The Veg protein offers an antibody a mixed surface, where oily side chains on helices and strands lie among acids and lysines. A binder has to cover the nonpolar parts without stranding charged groups away from water or a partner.

The target sequence: MNISDIRDEIKSLVNKEIMLKVSGSRAKTTMMKGIVNEVYSNIFTVLVDGVNKSFTYADVAIGDVCIYHM

The starting antibody Fv: VH: QVQLVQSGAEVKKPGASVKVSCKASGYTFDDFAINWVRQAPGQGLEWMGLIIVIVGVTNYAQKLQGRVTMTTDTSTSTAYMELRSLRSDDTAVYYCARGLIFQGLDYWGQGTLVTVSS VL: DIQMTQSPSSLSASVGDRVTITCKASQNIHTRLGWYQQKPGKAPKRLIYSASRLSSGVPSRFSGSGSGTEFTLTISNLQPEDFATYYCQQDLDLPFTFGQGTKLEIK

Backbone model:
């Protein structure tokens, strides 16, 4: 899926709770749960424990951010 | 060569429990959710629930809440579905299926027939 | 819950035909719609995801279209191996829900 397709799919999740698996360097993995808040041209935000966190559609496209239904 | 291989057919009496296994291979098990879907003879597909493998978080269909438990064993890349207090209308083929956001249910196990008869 | 309604429930067609199966959602599901093929005694197989994206290894005679509440699966140049039951499925909201199925039989 390209960036535009991922952005359109993320729009369908606004105000829905999701889980994210964020993969980093050296096998670092961070799990977080939050509500999809805002969708911008290059990023979207997720409200996690009262804090807006930003993610790129590119990271979703390459699998560095995995998203799960809640 | 993603593969989901399920345990064999089961025959149960009403009131018993059944536990179906689903062994995954050919991919990183922790990256996906495992969904369970059942199909009564001659009927359509019914979603039962899912488990997010890496954290063990579950979501169950409301009609099954209280009777179903979904678990995983990440050391063997195996998912399990246990259905308790079986009734005759639980007779179905039970499928496991791999899921990730935006991709649907891309790979399915071969199915496990569970027959509940007195 | 999001209800999915397929039509027709069954149809008969000949090899070489073009057939269309329709799926309606009870509310806007954007493009969160998959199509699955099931042959007797076999597991369902994903044909299409995100309404129109063809799964790897699926022949190009299968196509999906639609968004919002109305979706179609089209099979062109029908082959003997295409006689099966077809299900649509929404994956926007839990619980995931399937249409009741469309049985495609040889005429």

Numbering runs sequentially along each chain. Binder residues carry VH or VL, and residues without a prefix are the target's. All structures and binding effects here are computed estimates that no experiment has checked. Each mutant is built from and compared with the incumbent, the best design so far.

## Neighbors in CDR-H3

What does VH I101L+F102G do? It brings a large predicted loss, with no reliable pose. In the starting design, VH I101 lies against L13, I67 and H69 and forms a backbone hydrogen bond with I67, while VH F102 covers M1, E9, I10 and L13. Glycine probably leaves that patch bare.

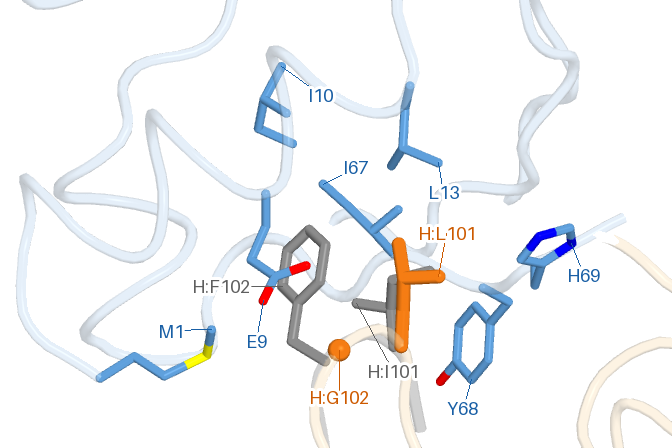
VH I101L+F102G near I10, L13 and I67, with old side chains gray, new ones orange and target residues blue. The close-ups each come from a single predicted structure, whose polar contacts are dashed; the discussion ignores those that don't recur across predictions.

## CDR-H1 and CDR-L2

How does VH D30I + VL S50T fare? Predicted binding is about unchanged, so the incumbent stays. VH 30 only grazes the target with either side chain, and VL T50 trades serine's hydrogen bond to E9 for packing against it.

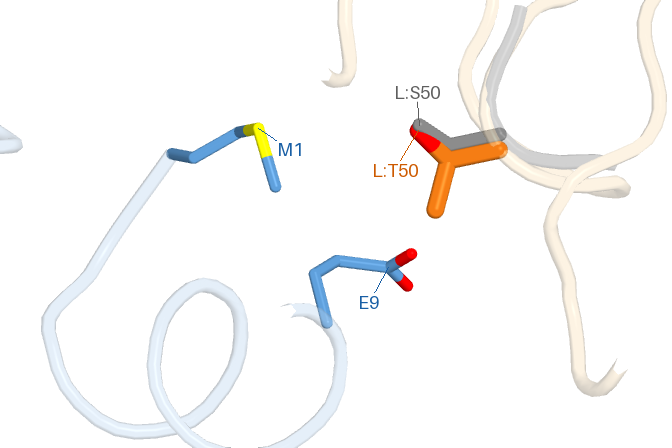
VL S50T with M1 and E9.

## CDR-H2 and CDR-L3

Is VH I54V + VL L92K+F96A more likely to bind? Less likely, by the model. Valine keeps the contacts with K21 and M31, but VL A96 loses H69. VL K92 puts a positive charge beside K16, where leucine used to pack, suggesting repulsion.

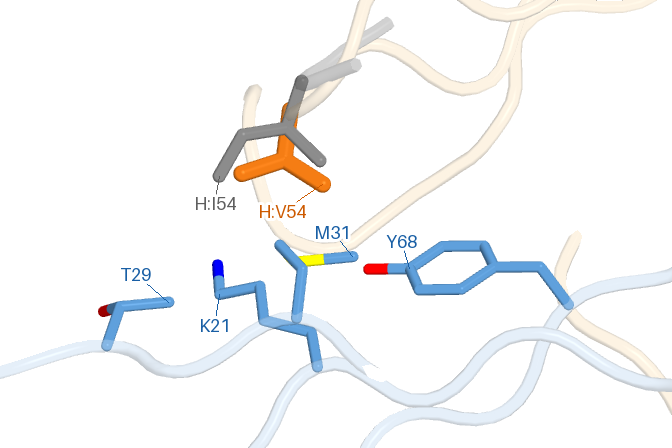
VH I54V near K21 and M31.

## Adding hydroxyls

What comes of VH V55T+I101Y? The result is a predicted loss. Both positions keep their partners, so the contacts offer little explanation, though threonine's hydroxyl may suit the nonpolar M19 and M31 poorly.

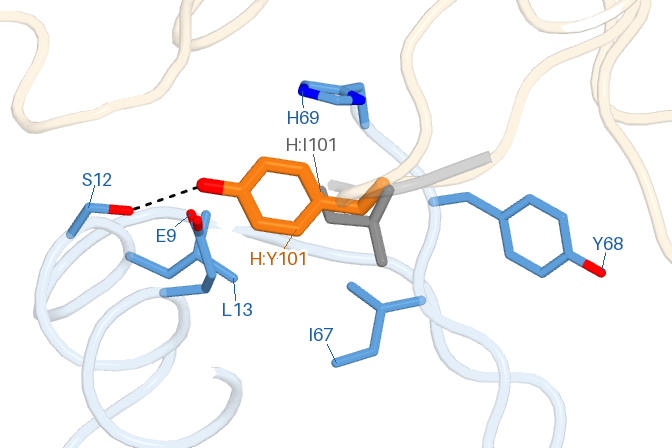
VH I101Y near L13, I67 and H69.

## Larger rings

What about VH F32W+F102Y? It is predicted to diminish binding sharply, and no dependable pose emerges. VH F32 only brushes Y68, whereas VH F102 sits on a largely oily patch that may not accommodate a hydroxyl. Either mutation could be responsible.

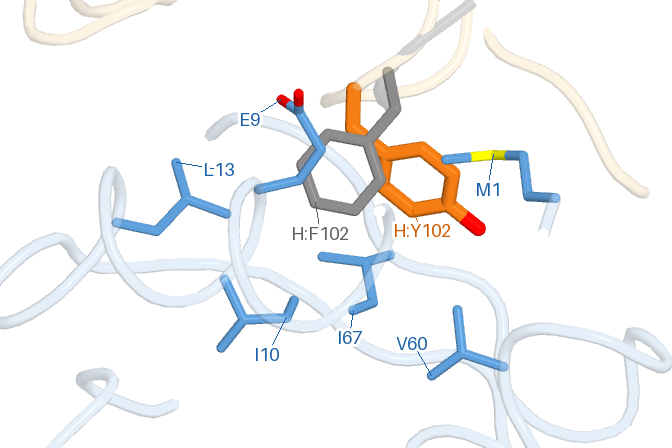
VH F102Y near E9, I10 and L13.

## Branched side chains in VL

How does VL I29V+D91T compare? It is far less likely to bind, by the model, which cannot place it with confidence. VL I29 has no stable target contact and VL D91 makes a backbone hydrogen bond to H69, so altered loop shape is one possible cause.

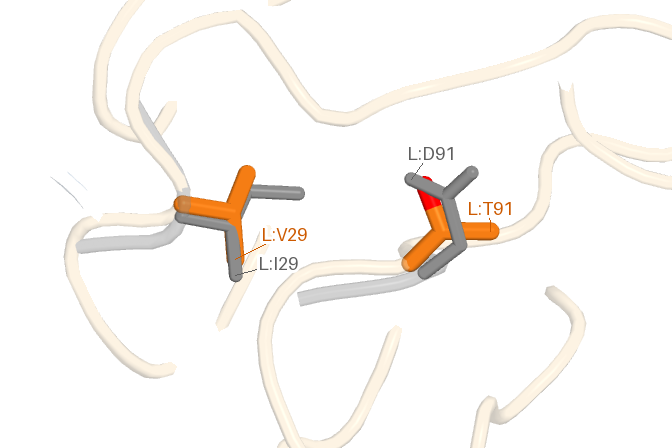
VL I29V+D91T, with no target residue close enough to draw.

## An acid and an indole

What follows from VH I54E+I101W? A predicted gain makes it the incumbent. VH E54 still packs against K21 and M31 and adds a salt bridge to K21, while VH W101 retains isoleucine's contacts. VH D30 also gains a backbone hydrogen bond to K21. The charge pairing plausibly helps, though neither mutation is tested alone.

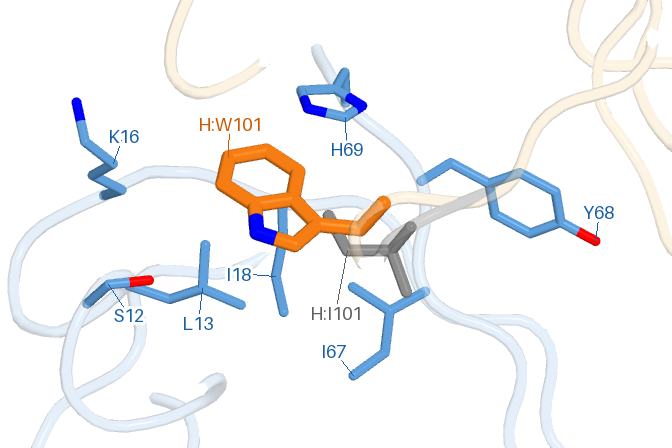
VH I101W near L13, I67 and H69.

## Neighbors in CDR-L3

What happens with VL D93S+L94F? The model predicts a large loss. Serine gives up the salt bridge to K16, and phenylalanine keeps H69 but loses leucine's contact with M70. A new backbone hydrogen bond from VL L92 to H69 apparently cannot compensate.

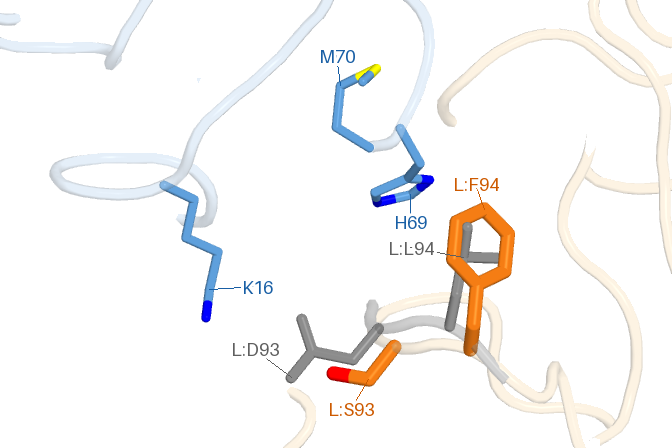
VL D93S+L94F with K16, H69 and M70.

## Two valines

Does VH F32V + VL R53V help? It is predicted to diminish binding greatly, leaving the pose uncertain. VL R53 packs against M1 and D5 and forms salt bridges with D5 and E9, which valine cannot do. Shrinking VH F32 may add to the cost.

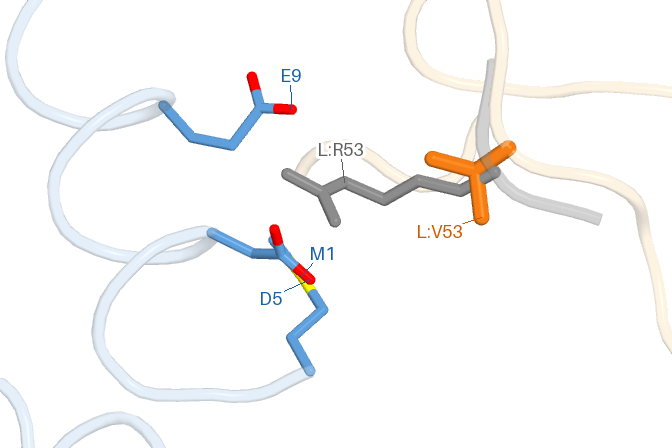
VL R53V with M1, D5 and E9.

## Two histidines

Where does VH N59H+F102H land? Far below the incumbent in predicted binding, without a trustworthy pose. VH N59 scarcely reaches M70, but VH F102 now lies against M1, E9 and V60, where a smaller, more polar ring is probably a poor substitute.

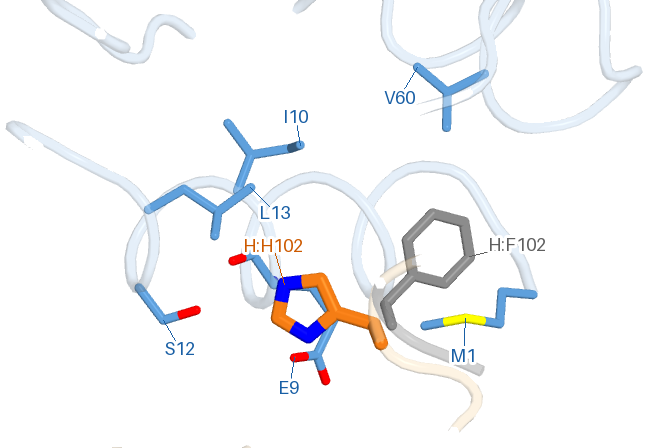
VH F102H laid onto the incumbent's pose, near M1, E9 and V60.

## CDR-H3 and CDR-L1

What is the effect of VH L100I+W101Y + VL R32L? It is predicted to boost binding, and all three mutations carry forward. VH I100 adds C66 to its Y68 contact, and VH Y101 adds Y68. VL L32 surrenders a salt bridge to E9 and only skims the helix. Broader strand packing may outweigh that, and tyrosine's presence in an earlier losing mutant suggests that accompanying mutations matter.

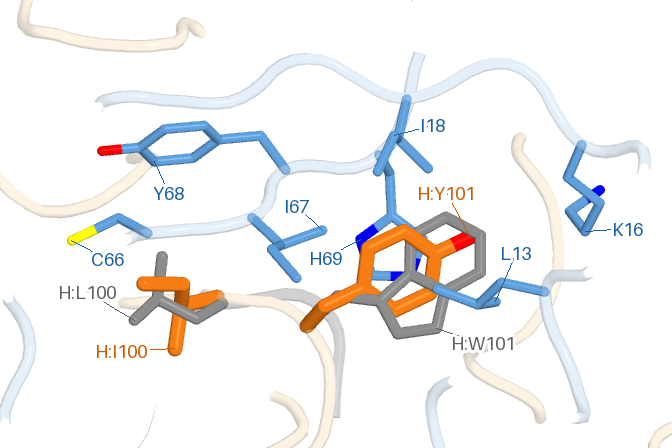
VH L100I+W101Y near C66, I67 and Y68.

## One shorter, one longer

Is VL L32G+D91E an improvement? No, the model finds it less likely to bind. VL E91 preserves the backbone hydrogen bond to H69, while glycine loses leucine's light touch on E9, S12 and L13. Added loop flexibility might also count against it.

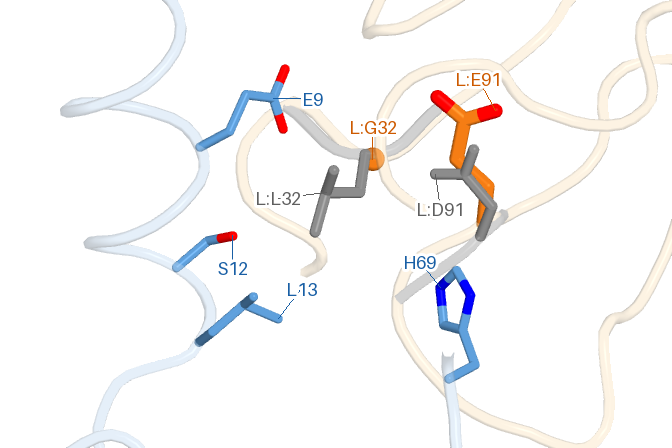
VL L32G+D91E with E9, S12, L13 and H69.

## Opposite charges in VH

How does VH V55R+I100E+Y101F do? A large predicted loss results, with no settled pose. Charges replace side chains that pack against M31, C66 and Y68, and burying them is probably costly. The part played by VH F101 cannot be separated.

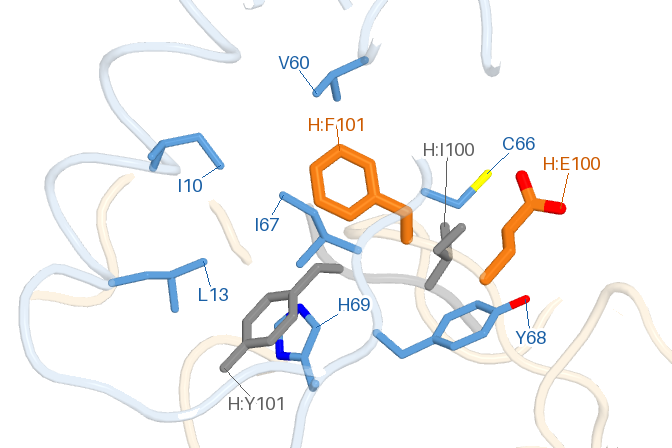
VH I100E+Y101F near C66, I67 and Y68.

## Acid and ring in CDR-L3

What does VL L94E+F96W bring? Binding is predicted to fall steeply, and the pose is unresolved. Both original side chains rest on H69, and a charge and a bulkier ring may disrupt that fit.

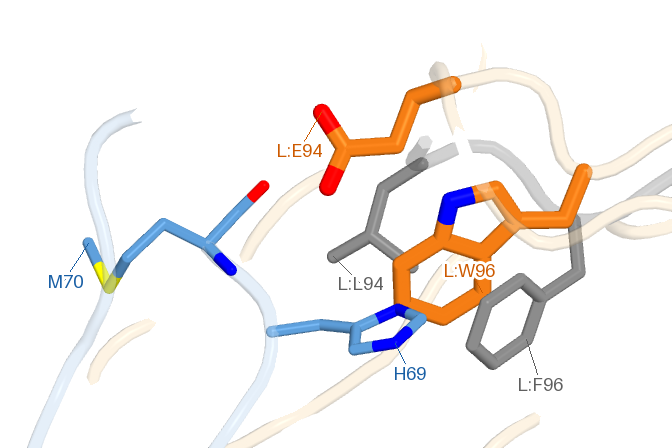
VL L94E+F96W with H69 and M70.

## CDR-H1 and CDR-H2

And VH F32L+I52H? By the model it is much less likely to bind, with no credible pose. VH I52 packs against M19 and Y68, where histidine may be too polar. Every mutant replacing VH F32 has lost heavily, hinting at a structural role, though each has a second mutation.

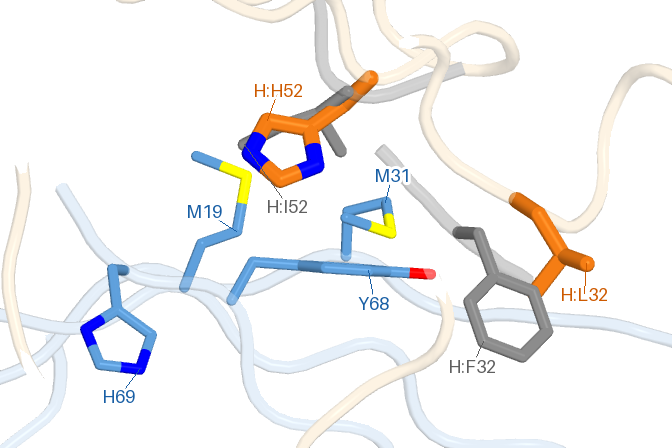
VH F32L+I52H near M19 and Y68.

## Flexible side chains

What changes with VH V57E+Y101M? The model predicts a gain, and this becomes the incumbent. Where valine hardly reaches M19, VH E57 packs against it and forms a salt bridge with K33. VH M101 drops Y68 but keeps L13, I67, H69 and the backbone hydrogen bond. Pairing another lysine is a plausible benefit, though methionine may contribute.

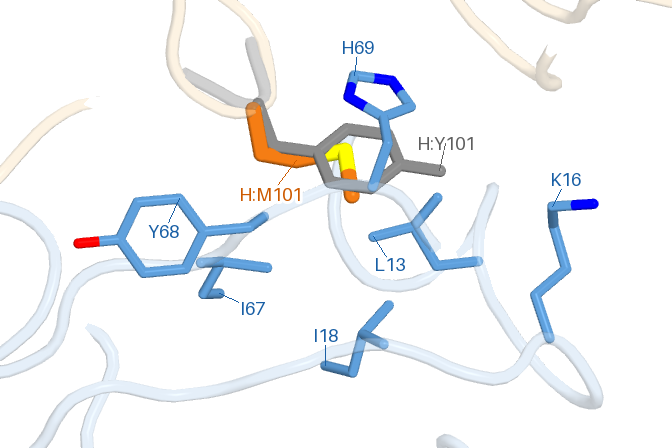
VH Y101M near L13, I67 and H69.

## Amide and branch in CDR-L3

How does VL L94N+F96I perform? It shows a large predicted loss. Asparagine exchanges packing on H69 and M70 for a hydrogen bond to the M70 backbone, and isoleucine barely reaches H69. Losing cover over that histidine is a likely cause.

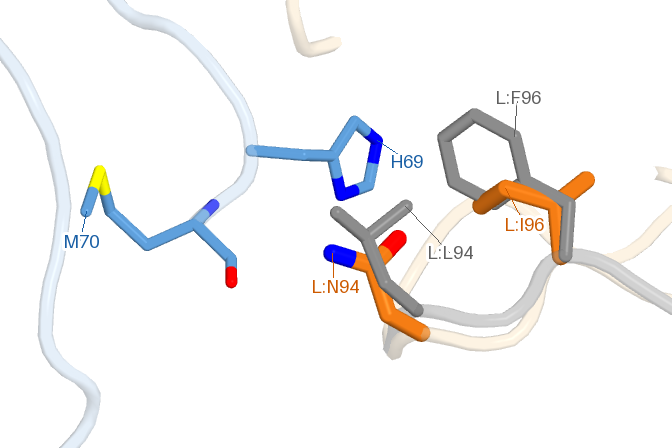
VL L94N+F96I with H69 and M70.

## Across three loops

What does VH D30Y+V55E + VL D93T yield? It is predicted to diminish binding severely, and no firm pose is found. Threonine cannot keep the salt bridge to K16, and glutamate brings charge to valine's place against M19 and M31. Replacing VH D30, with its backbone hydrogen bond to K21, may also matter.

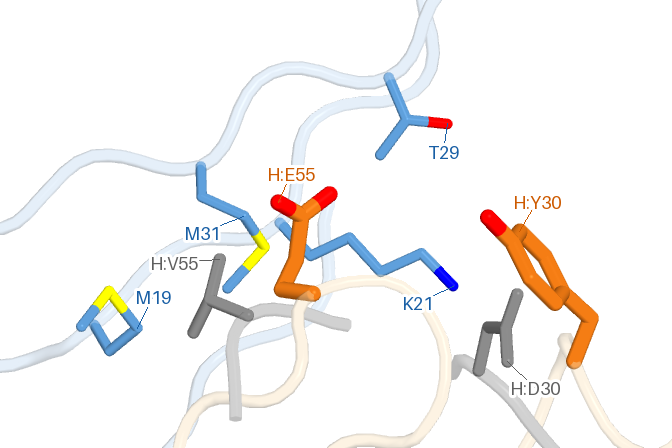
VH D30Y+V55E near M19, K21 and M31.

## What the target asks for

The best design carries VH I54E+V57E+L100I+I101M + VL R32L. It has a confidently modeled interface and is predicted to be far more likely to bind than the start.

Its sequence: VH: QVQLVQSGAEVKKPGASVKVSCKASGYTFDDFAINWVRQAPGQGLEWMGLIIVEVGETNYAQKLQGRVTMTTDTSTSTAYMELRSLRSDDTAVYYCARGIMFQGLDYWGQGTLVTVSS VL: DIQMTQSPSSLSASVGDRVTITCKASQNIHTLLGWYQQKPGKAPKRLIYSASRLSSGVPSRFSGSGSGTEFTLTISNLQPEDFATYYCQQDLDLPFTFGQGTKLEIK

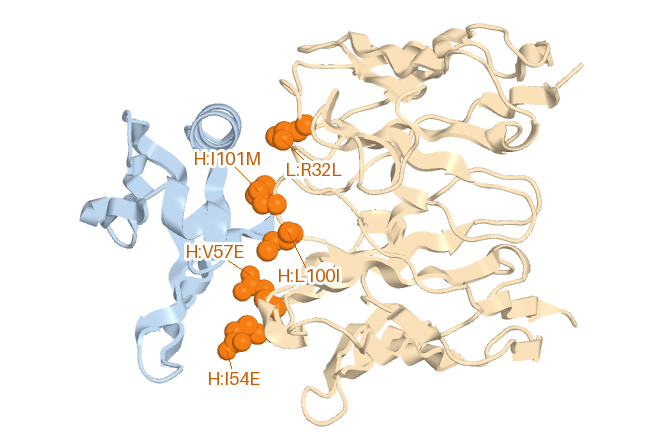
The final complex, with the target pale blue, the binder pale orange and side chains differing from the start as orange spheres.

The predictions favor nonpolar packing bordered by paired charges, although combined mutations leave individual credit uncertain. VH F102 covers E9, I10 and L13. VH 101 keeps its backbone hydrogen bond to I67 as isoleucine, tryptophan, tyrosine or methionine. Aliphatic side chains suit VH 52, 55 and 100, against M19, M31, C66 and Y68, while VL L94 and VL F96 cover H69.

Around these, the model favors acids facing lysines: VH D31 and VH E54 at K21, VH E57 at K33, and VL D93 at K16. VL R53 answers the acidic D5 and E9.

The predictions argue against positive charge beside K16, polar or charged replacements at VH 52, 55, 100 and 102, and removing the salt bridges of VL R53 or VL D93. They also favor leaving VH F32, VL D91, VL L94 and VL F96 as they are.